# Designing a minibinder against a strand of a Halobacteriales proteasome protein

A leucine sits midway along a target strand whose backbone is open to pairing with another protein. The target is a protein of the proteasome endopeptidase complex from Halobacteriales, possibly a single domain of it, and the design is a 71-residue minibinder. All structures and binding outcomes here come from computation, and none is an experimental measurement.

Target sequence: MATVLGIRCDDGAVLAGDRRATVGGTVRSDAVRRVFDYDDAAAAVAGDVGAIEEFDRRFDSELRGDRLERDEPVHIDRIARTAADLAGEIGVDGLVAGTDSDGNAALREIGSDGLVLASDATALGSGASVAYGRLEDADAEASLDDTETLARETLSVVAERDPDTGSNIDVLRFEGTD

Starting binder sequence: HLSVPELLRRVREAWRAQPGAQLLGYPEKNPDGTYDVEVIVRTKAGEEQVFRFRAITPAEHREVMRELRAR

Structure prediction before any mutation:
């Protein structure tokens, strides 16, 4: 298990995730990547390590293909549809960031069972309930700097309380408009 | 004019009746501080059932989003 989260504000979005993998309560790694930057999009993905790697490869490929075909950035509705289709095929959950047609940052929660939720703050994984206790205080009008601080503090609290969440984290700032 | 609990019940019934369907939720904050939430159950064939929560309170919005996540 692990914890990933995303927070949207007016200036963009922050995605973050820990690097821990556990099997039967035993820590197997603290070096797993779960947060990925695709230029037009970003994702934070939860699932088995091999499934996360498969999602990363296939999502990157799909977004590159779309970009070449359109000669412009891919927008959030297509990003979320592509992510949801892949998540269902591969068996991962996650969240994705992208831009809407107006250039504003947007965040979508993606479930392998077909859930797609637009939200300003989302957490997934073993520490999600702990994370949500702090994410209630997220302010959509906060700066991206303040939003990153909240994301880091939230994962720090989760790591203290959830043995399946490690203290090594990745953080990605998504600003939307190029 | 259905209550939030009744609308949520109908969403869950529609979702559970459609194996493989997507459940999509789109909240939007209104200028007066209330929320609209559009919830869509979309089948693999592309048929959609749409449920609209209109002008719900912030507390109701949190409940709707929590229940959609718990599905």
């Amino acid at each position: 298990m692990a914890t990933v989260l995303g927070i949207r504000c007016d200036d963009g979005a922050v995605l973050a995730g820990d690097r821990r993998a556990t099997v039967g309560g035993t820590v197997r790694s603290d070096a797993v990547r779960r947060v990925f930057d695709y230029d037009d999009a970003a994702a934070a993905v939860a699932g088995d390590v091999g499934a996360i790697e498969e999602f990363d490869r296939r999502f990157d490929s799909e977004l590159r293909g779309d970009r070449l075909e359109r000669d412009e950035p891919v927008h959030i509705d297509r990003i979320a549809r592509t992510a949801a289709d892949l998540a269902g095929e591969i068996g991962v959950d996650g969240l994705v960031a992208g831009t809407d047609s107006d250039g504003n940052a947007a965040l979508r929660e993606i479930g392998s069972d077909g859930l797609v939720l637009a939200s300003d703050a989302t957490a997934l994984g073993s520490g999600a309930s702990v994370a949500y206790g702090r994410l209630e205080d997220a302010d959509a009008e906060a700066s991206l700097d303040d939003t990153e601080t909240l994301a880091r503090e939230t994962l720090s609290v989760v790591a203290e309380r959830d043995p399946d969440t490690g203290s090594n984290i990745d953080v990605l700032r998504f600003e939307g408009t190029d | 004019h259905l209550s939030v609990p009744e609308l949520l019940r109908r969403v869950r019934e529609a979702w559970r009746a459609q194996p493989g369907a997507q459940l999509l939720g789109y909240p939007e904050k209104n200028p007066d501080g209330t929320y609209d939430v559009e919830v869509i159950v979309r089948t693999k064939a592309g048929e959609e059932q749409v449920f609209r929560f209109r002008a719900i309170t912030p507390a109701e919005h949190r409940e709707v989003m929590r229940e959609l996540r718990a599905r």

That leucine is the target's Leu117. The binder's first strand lies alongside it, with Leu23 making backbone hydrogen bonds to target Gly114 and Val116, and Gly25 to Val116 and Ala118. The binder's second helix brings Met65 and Leu68 against Leu117, while its Arg69 and the following loop's Arg71 form salt bridges with target Glu109 and Asp113, respectively.

Each trial makes one mutation in the parent sequence, meaning the best design up to that point.

## Met65→Gln

Met65, in the binder's second helix, packs against target Leu117. With glutamine in its place, the design ranks worse, and the parent sequence stays.

Gln65 hydrogen bonds to the backbone of target Ala118 but no longer packs on Leu117. Binder Arg69 gains contact with that leucine, while Leu68 loses it and Tyr26 loses target Ala118. The new hydrogen bond probably does not repay the lost hydrophobic packing.

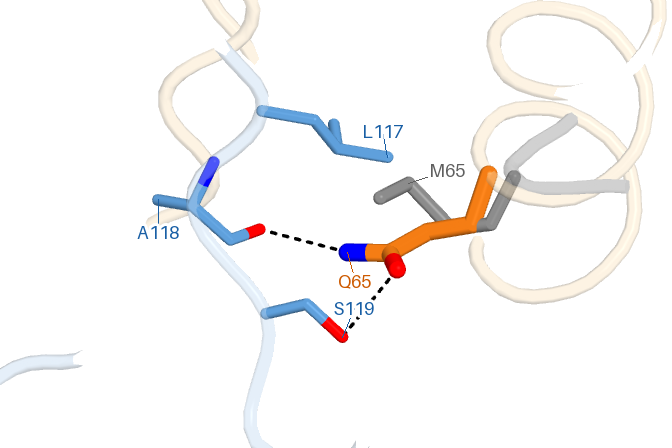
Met65→Gln near target Leu117, Ala118 and Ser119, with the old side chain in gray, the new one in orange and target residues in blue. Each close-up shows one of several predicted models, with close polar atoms joined by dashes; the text counts only contacts that most of the models share.

## Leu24→Glu

Leu24 lies in the binder's pairing strand and rests on target Val116. Predicted affinity increases with glutamate, so this variant becomes the parent sequence.

Glu24 still packs on Val116, as the methylene groups of a glutamate can. Elsewhere, binder Gln22 gains a hydrogen bond to target Asp85, and Arg69 gains packing on Leu117. The new charge has no evident partner, so the benefit may come from these neighboring adjustments.

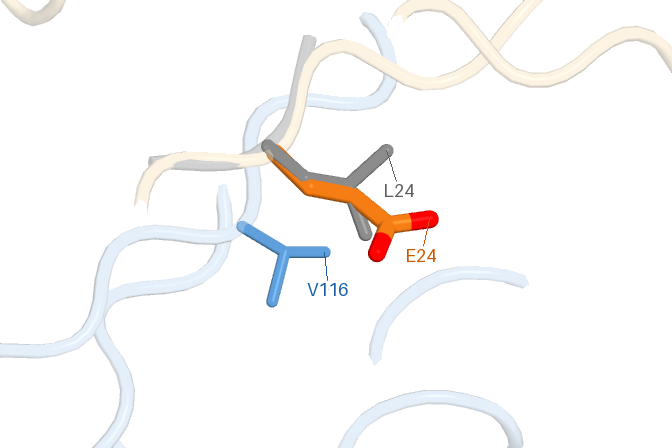
Leu24→Glu beside target Val116.

## Tyr26→Leu

In the new parent sequence, Tyr26 of the binder's first strand packs against target Arg108. Leucine here is predicted to impair binding and is not kept.

Leu26 only grazes target Arg108 and Ala118. An aromatic ring offers a broad face to an arginine side chain, which the shorter, branched leucine probably cannot match.

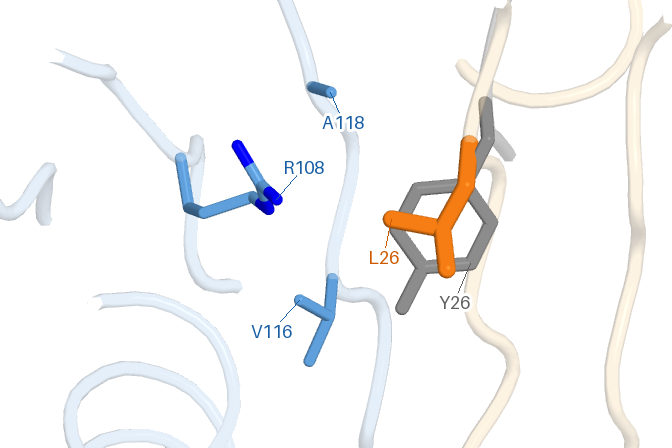
Tyr26→Leu with target Arg108, Val116 and Ala118.

## Ala21→Ile

Ala21, in the loop leading into the binder's first strand, makes only glancing contact with target Asp113 and Gly114. The isoleucine variant ranks far worse, leaving the parent sequence in place.

Ile21 just brushes Asp113, and the contacts do not explain so large a drop. One possibility is that a bulky, β-branched residue disturbs the loop that positions the strand.

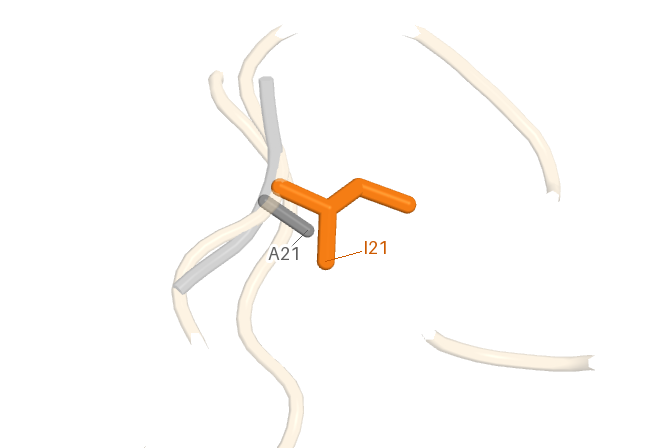
Close-up of Ala21→Ile, with no target residue near enough to be drawn.

## Leu23→Trp

Binder Leu23 pairs through its backbone with target Gly114 and Val116 and packs its side chain on Leu115. Tryptophan is predicted to be strongly deleterious and is dropped.

Trp23 keeps both the pairing and the Leu115 contact, but binder Leu68 comes away from target Leu117. The large indole may crowd the space between the binder's strand and helix, displacing the helix.

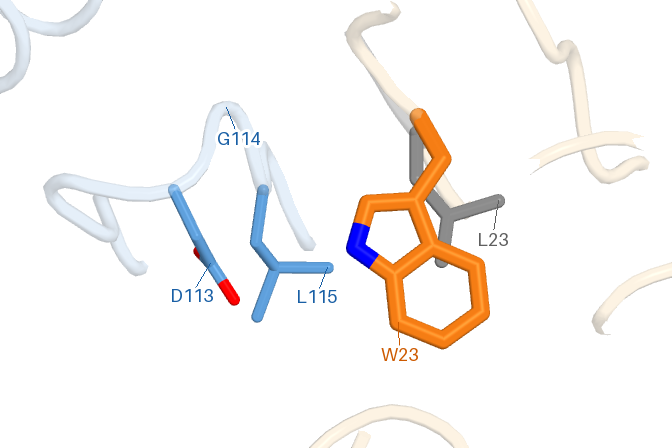
Leu23→Trp next to target Asp113, Gly114 and Leu115.

## Leu23→Val

The same binder leucine, which sits against target Leu115, now becomes the smaller valine. This is expected to hurt binding, though less than tryptophan, and Leu23 stays.

Val23 preserves the backbone bonds and still touches Leu115. However, binder Trp15 loses its packing on target Asp113, and Arg69 its packing on Tyr132. Valine suits strands well, but it may underfill this space and let the surrounding side chains shift.

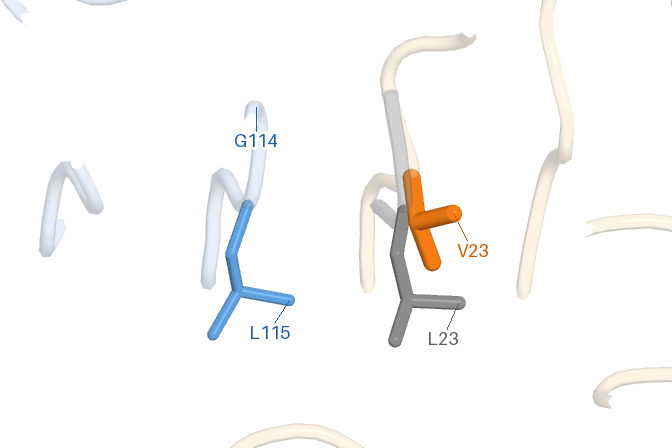
Leu23→Val with target Gly114 and Leu115.

## Arg69→Tyr

Arg69, in the binder's second helix, forms a salt bridge with target Glu109, hydrogen bonds to Ser119 and Tyr132, and packs against Glu109, Leu117 and Tyr132. Tyrosine ranks far worse and is not carried forward.

The variant cannot be placed on the target with confidence, so its contacts are unknown. Tyrosine lacks both the positive charge and the spread of hydrogen bond donors that probably let arginine engage these residues together.

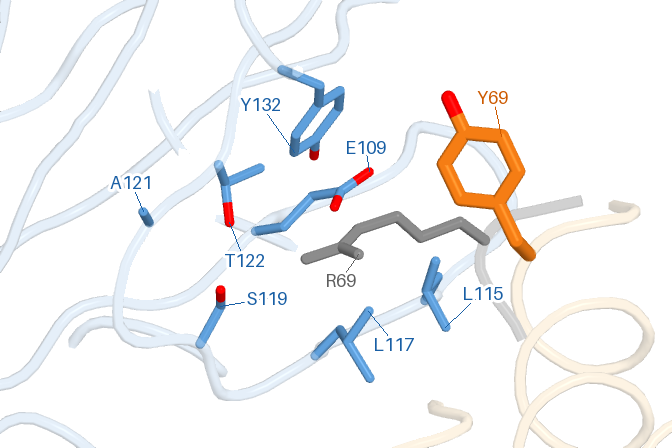
Arg69→Tyr among target residues including Glu109, Leu117, Ser119 and Tyr132.

## Tyr26→Gln

Binder Tyr26, whose ring lies against target Arg108, is replaced by polar glutamine. Predicted affinity decreases, and the parent sequence keeps its tyrosine.

Like leucine, Gln26 makes only marginal contact with Arg108 and Ala118. Since a hydrophobic and a polar replacement fall short in the same way, the size and flat shape of the ring are likely what matter.

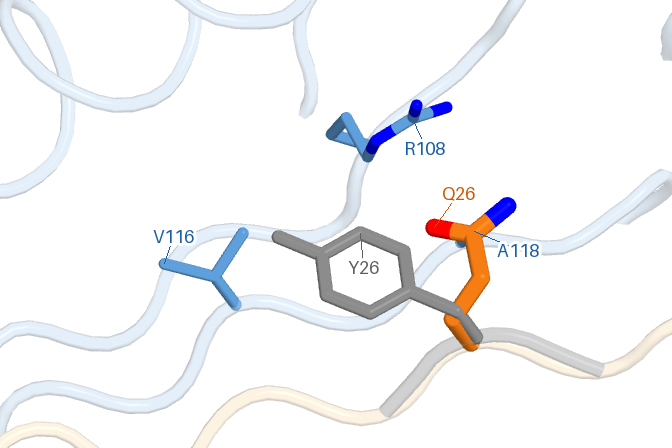
Tyr26→Gln near target Arg108, Val116 and Ala118.

## Leu23→Asn

Asparagine has a branching pattern like that of binder Leu23, the strand residue packed on target Leu115, but ends in a polar amide. The swap is predicted to impair binding severely and is discarded.

The backbone pairing survives, but the Leu115 packing goes. Binder Trp15 also loses target Asp113, Leu68 loses Leu117, and Arg69 loses its hydrogen bond to Tyr132, while Gln22 gains one to the backbone of Arg81. Together, the substitutions at position 23 suggest a need for both hydrophobicity and leucine's size, since all retain the strand pairing and still rank worse.

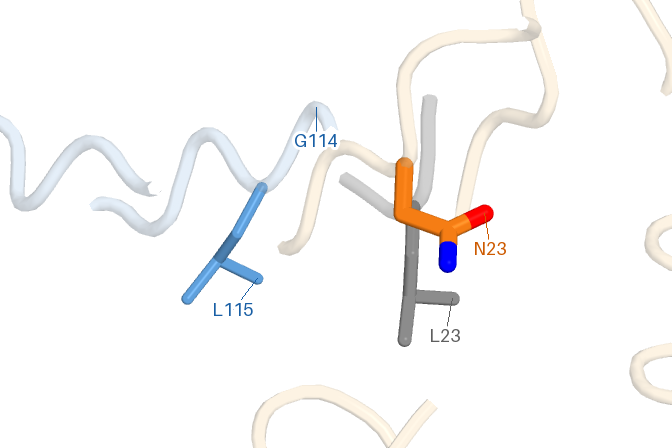
Leu23→Asn beside target Gly114 and Leu115.

## Arg69→Glu

This mutation reverses the charge of binder Arg69, the partner of target Glu109, Ser119, Tyr132 and Leu117. Predicted affinity decreases sharply, so arginine remains.

Again, no reliable bound arrangement emerges. Glutamate would probably be repelled by Glu109, but neutral tyrosine also fares very poorly, so losing arginine's own interactions may be reason enough.

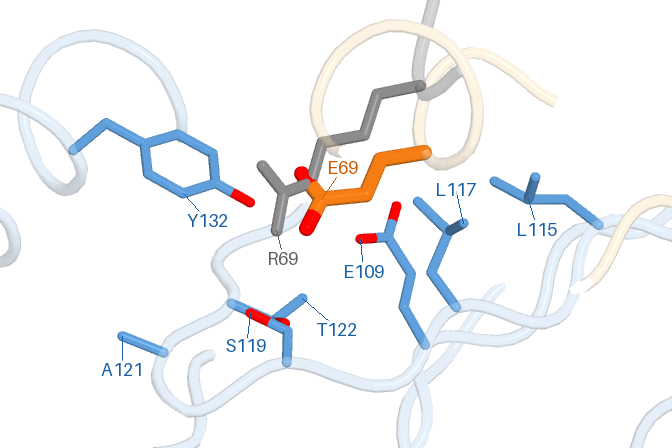
Arg69→Glu overlaid on the parent sequence's pose, with target residues including Glu109, Leu117, Ser119 and Tyr132.

## Leu68→Thr

Leu68 reaches from the binder's second helix to target Leu117. With threonine, the design ranks far worse and is set aside.

How this variant would sit on the target is uncertain. Threonine is shorter, more polar and less favorable in a helix than leucine, so it could weaken both the hydrophobic contact and the helix that presents Arg69.

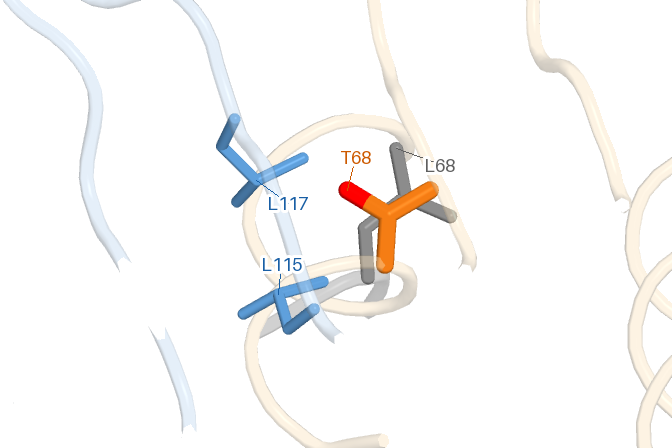
Leu68→Thr superimposed on the parent sequence's pose, near target Leu115 and Leu117.

## Gln22→Glu

Gln22, in the binder's first strand, hydrogen bonds to target Asp85 and packs on Gly114. Glutamate is predicted to be deleterious, and the parent sequence is unchanged.

Glu22 loses the hydrogen bond and only skims target Arg81 and Gly114. Its shape is nearly the same, but it trades an amide donor for a negative charge, which Asp85 likely repels.

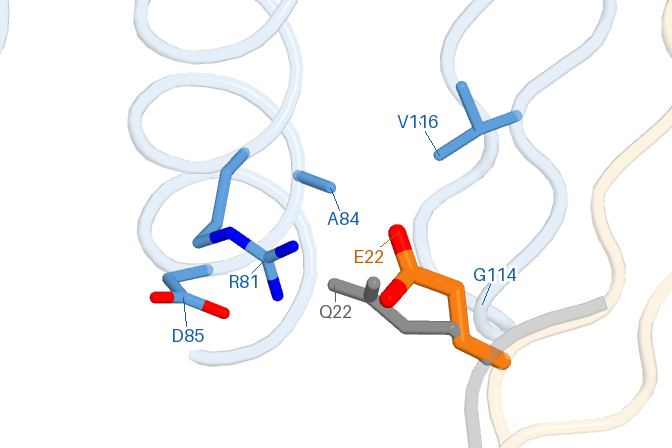
Gln22→Glu with target Arg81, Ala84, Asp85, Gly114 and Val116.

## Met65→Asn

Binder Met65, resting on target Leu117, is exchanged for the short, polar asparagine. The mutation is expected to hurt binding and is not adopted.

Asn65 still packs on Leu117, but binder Leu68 loses its contact there, just as it does with Gln65. This suggests that methionine's nonpolar side chain helps seat the neighboring part of the helix in a way that neither amide can.

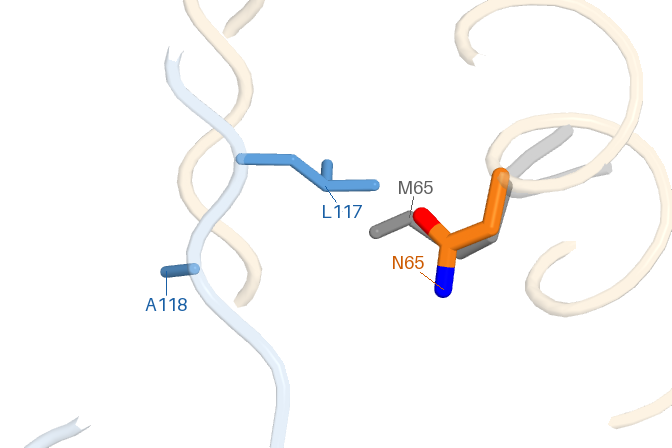
Met65→Asn near target Leu117 and Ala118.

## Glu24→Tyr

Glu24, introduced earlier in the binder's pairing strand, packs against target Val116. Tyrosine is predicted to improve binding, and this design takes over as the parent sequence.

Tyr24 keeps the Val116 contact, and binder Trp15 gains packing on target Leu115. Tyrosine favors strands and may cover the valine more fully. Hydrophobicity alone cannot be the rule, because glutamate ranks above leucine here. A side chain with a nonpolar base and a polar tip would fit both results.

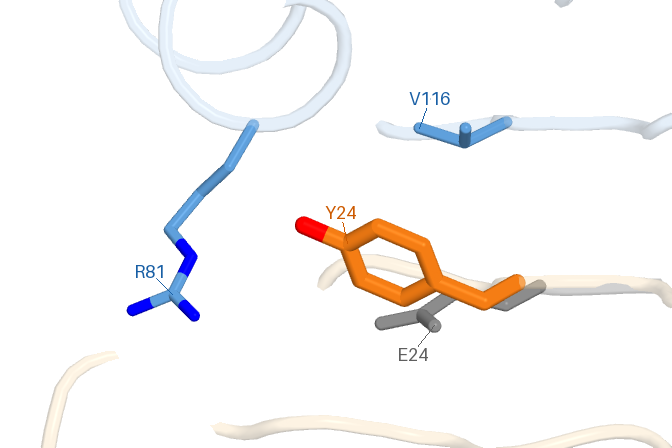
Glu24→Tyr with target Arg81 and Val116.

## Trp15→Tyr

Trp15, in the binder's first helix, now packs against target Asp113, Gly114 and Leu115. The tyrosine variant ranks worse, so tryptophan stays.

Tyr15 hydrogen bonds to the backbone of Asp113 but gives up the packing. As with Gln65, a new polar contact appears to be poor compensation for lost surface coverage.

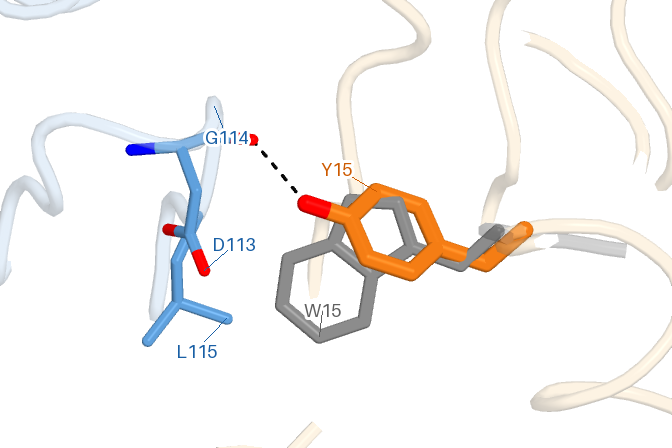
Trp15→Tyr next to target Asp113, Gly114 and Leu115.

## Gly25→Trp

Gly25, in the binder's first strand, makes backbone hydrogen bonds to target Val116 and Ala118 and has no side chain to contribute. With tryptophan, predicted affinity increases greatly, and the mutation joins the parent sequence.

Trp25 keeps the backbone bonds and adds packing on target Leu117. Binder Tyr26 regains contact with Arg108 and Ala118, and Arg69 regains a hydrogen bond to the backbone of Ala121. Binder Pro27 leaves Ala118, and Arg69 stops packing on Glu109 but keeps the salt bridge. The indole likely fills space that glycine leaves empty, and replacing a flexible glycine may also steady the strand.

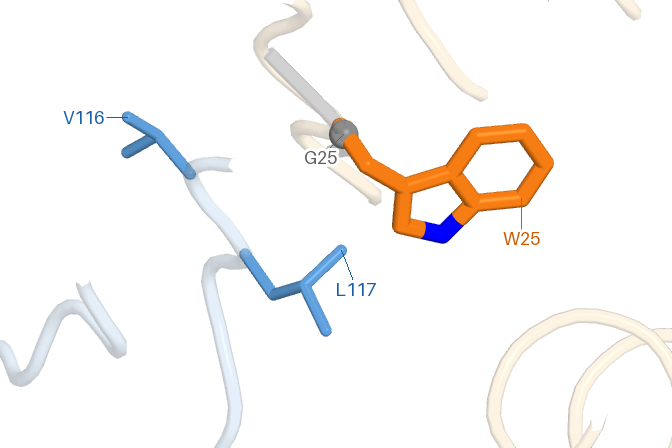
Gly25→Trp beside target Val116 and Leu117.

## The resulting design: Leu24→Tyr + Gly25→Trp

The best design overall carries Leu24→Tyr + Gly25→Trp, reaching the tyrosine by way of glutamate. It ranks far better than the starting binder, and its interface is predicted with confidence.

Final binder sequence: HLSVPELLRRVREAWRAQPGAQLYWYPEKNPDGTYDVEVIVRTKAGEEQVFRFRAITPAEHREVMRELRAR

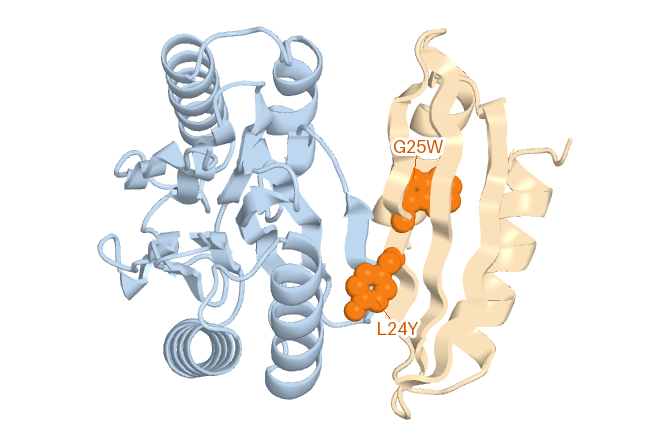
The whole final complex, with the target in pale blue, the binder in pale orange and the side chains that differ from the start as orange spheres.

## What this target wants from a binder

The predictions favor a binder strand that pairs with target Gly114, Val116 and Ala118, backed by well-fitted hydrophobic side chains. Target Leu117 is best covered by Trp25, Met65 and Leu68 together, and Leu115 by a leucine at binder position 23, with Trp15 spanning Asp113 to Leu115. Tyrosines are favored at binder position 24, over Val116, and at position 26, against Arg108.

Around this core, the predictions favor arginine at binder position 69 for target Glu109, Ser119 and Tyr132, and a neutral donor such as Gln22 for Asp85. The final model also has salt bridges from binder Arg71 to target Asp113 and from Glu48 to Arg81, with binder Arg42 close to the like-charged Arg81, but no trial mutates these positions.

The changes to avoid, on these predictions, are a larger, smaller or polar residue at binder position 23, polar residues at 65 or 68, smaller side chains at 15 or 26, isoleucine at 21, an acid at 22, and loss of Arg69. Tryptophan shows how much the position matters: it is expected to help greatly in place of Gly25 and to hurt greatly in place of Leu23, just two residues away on the same strand.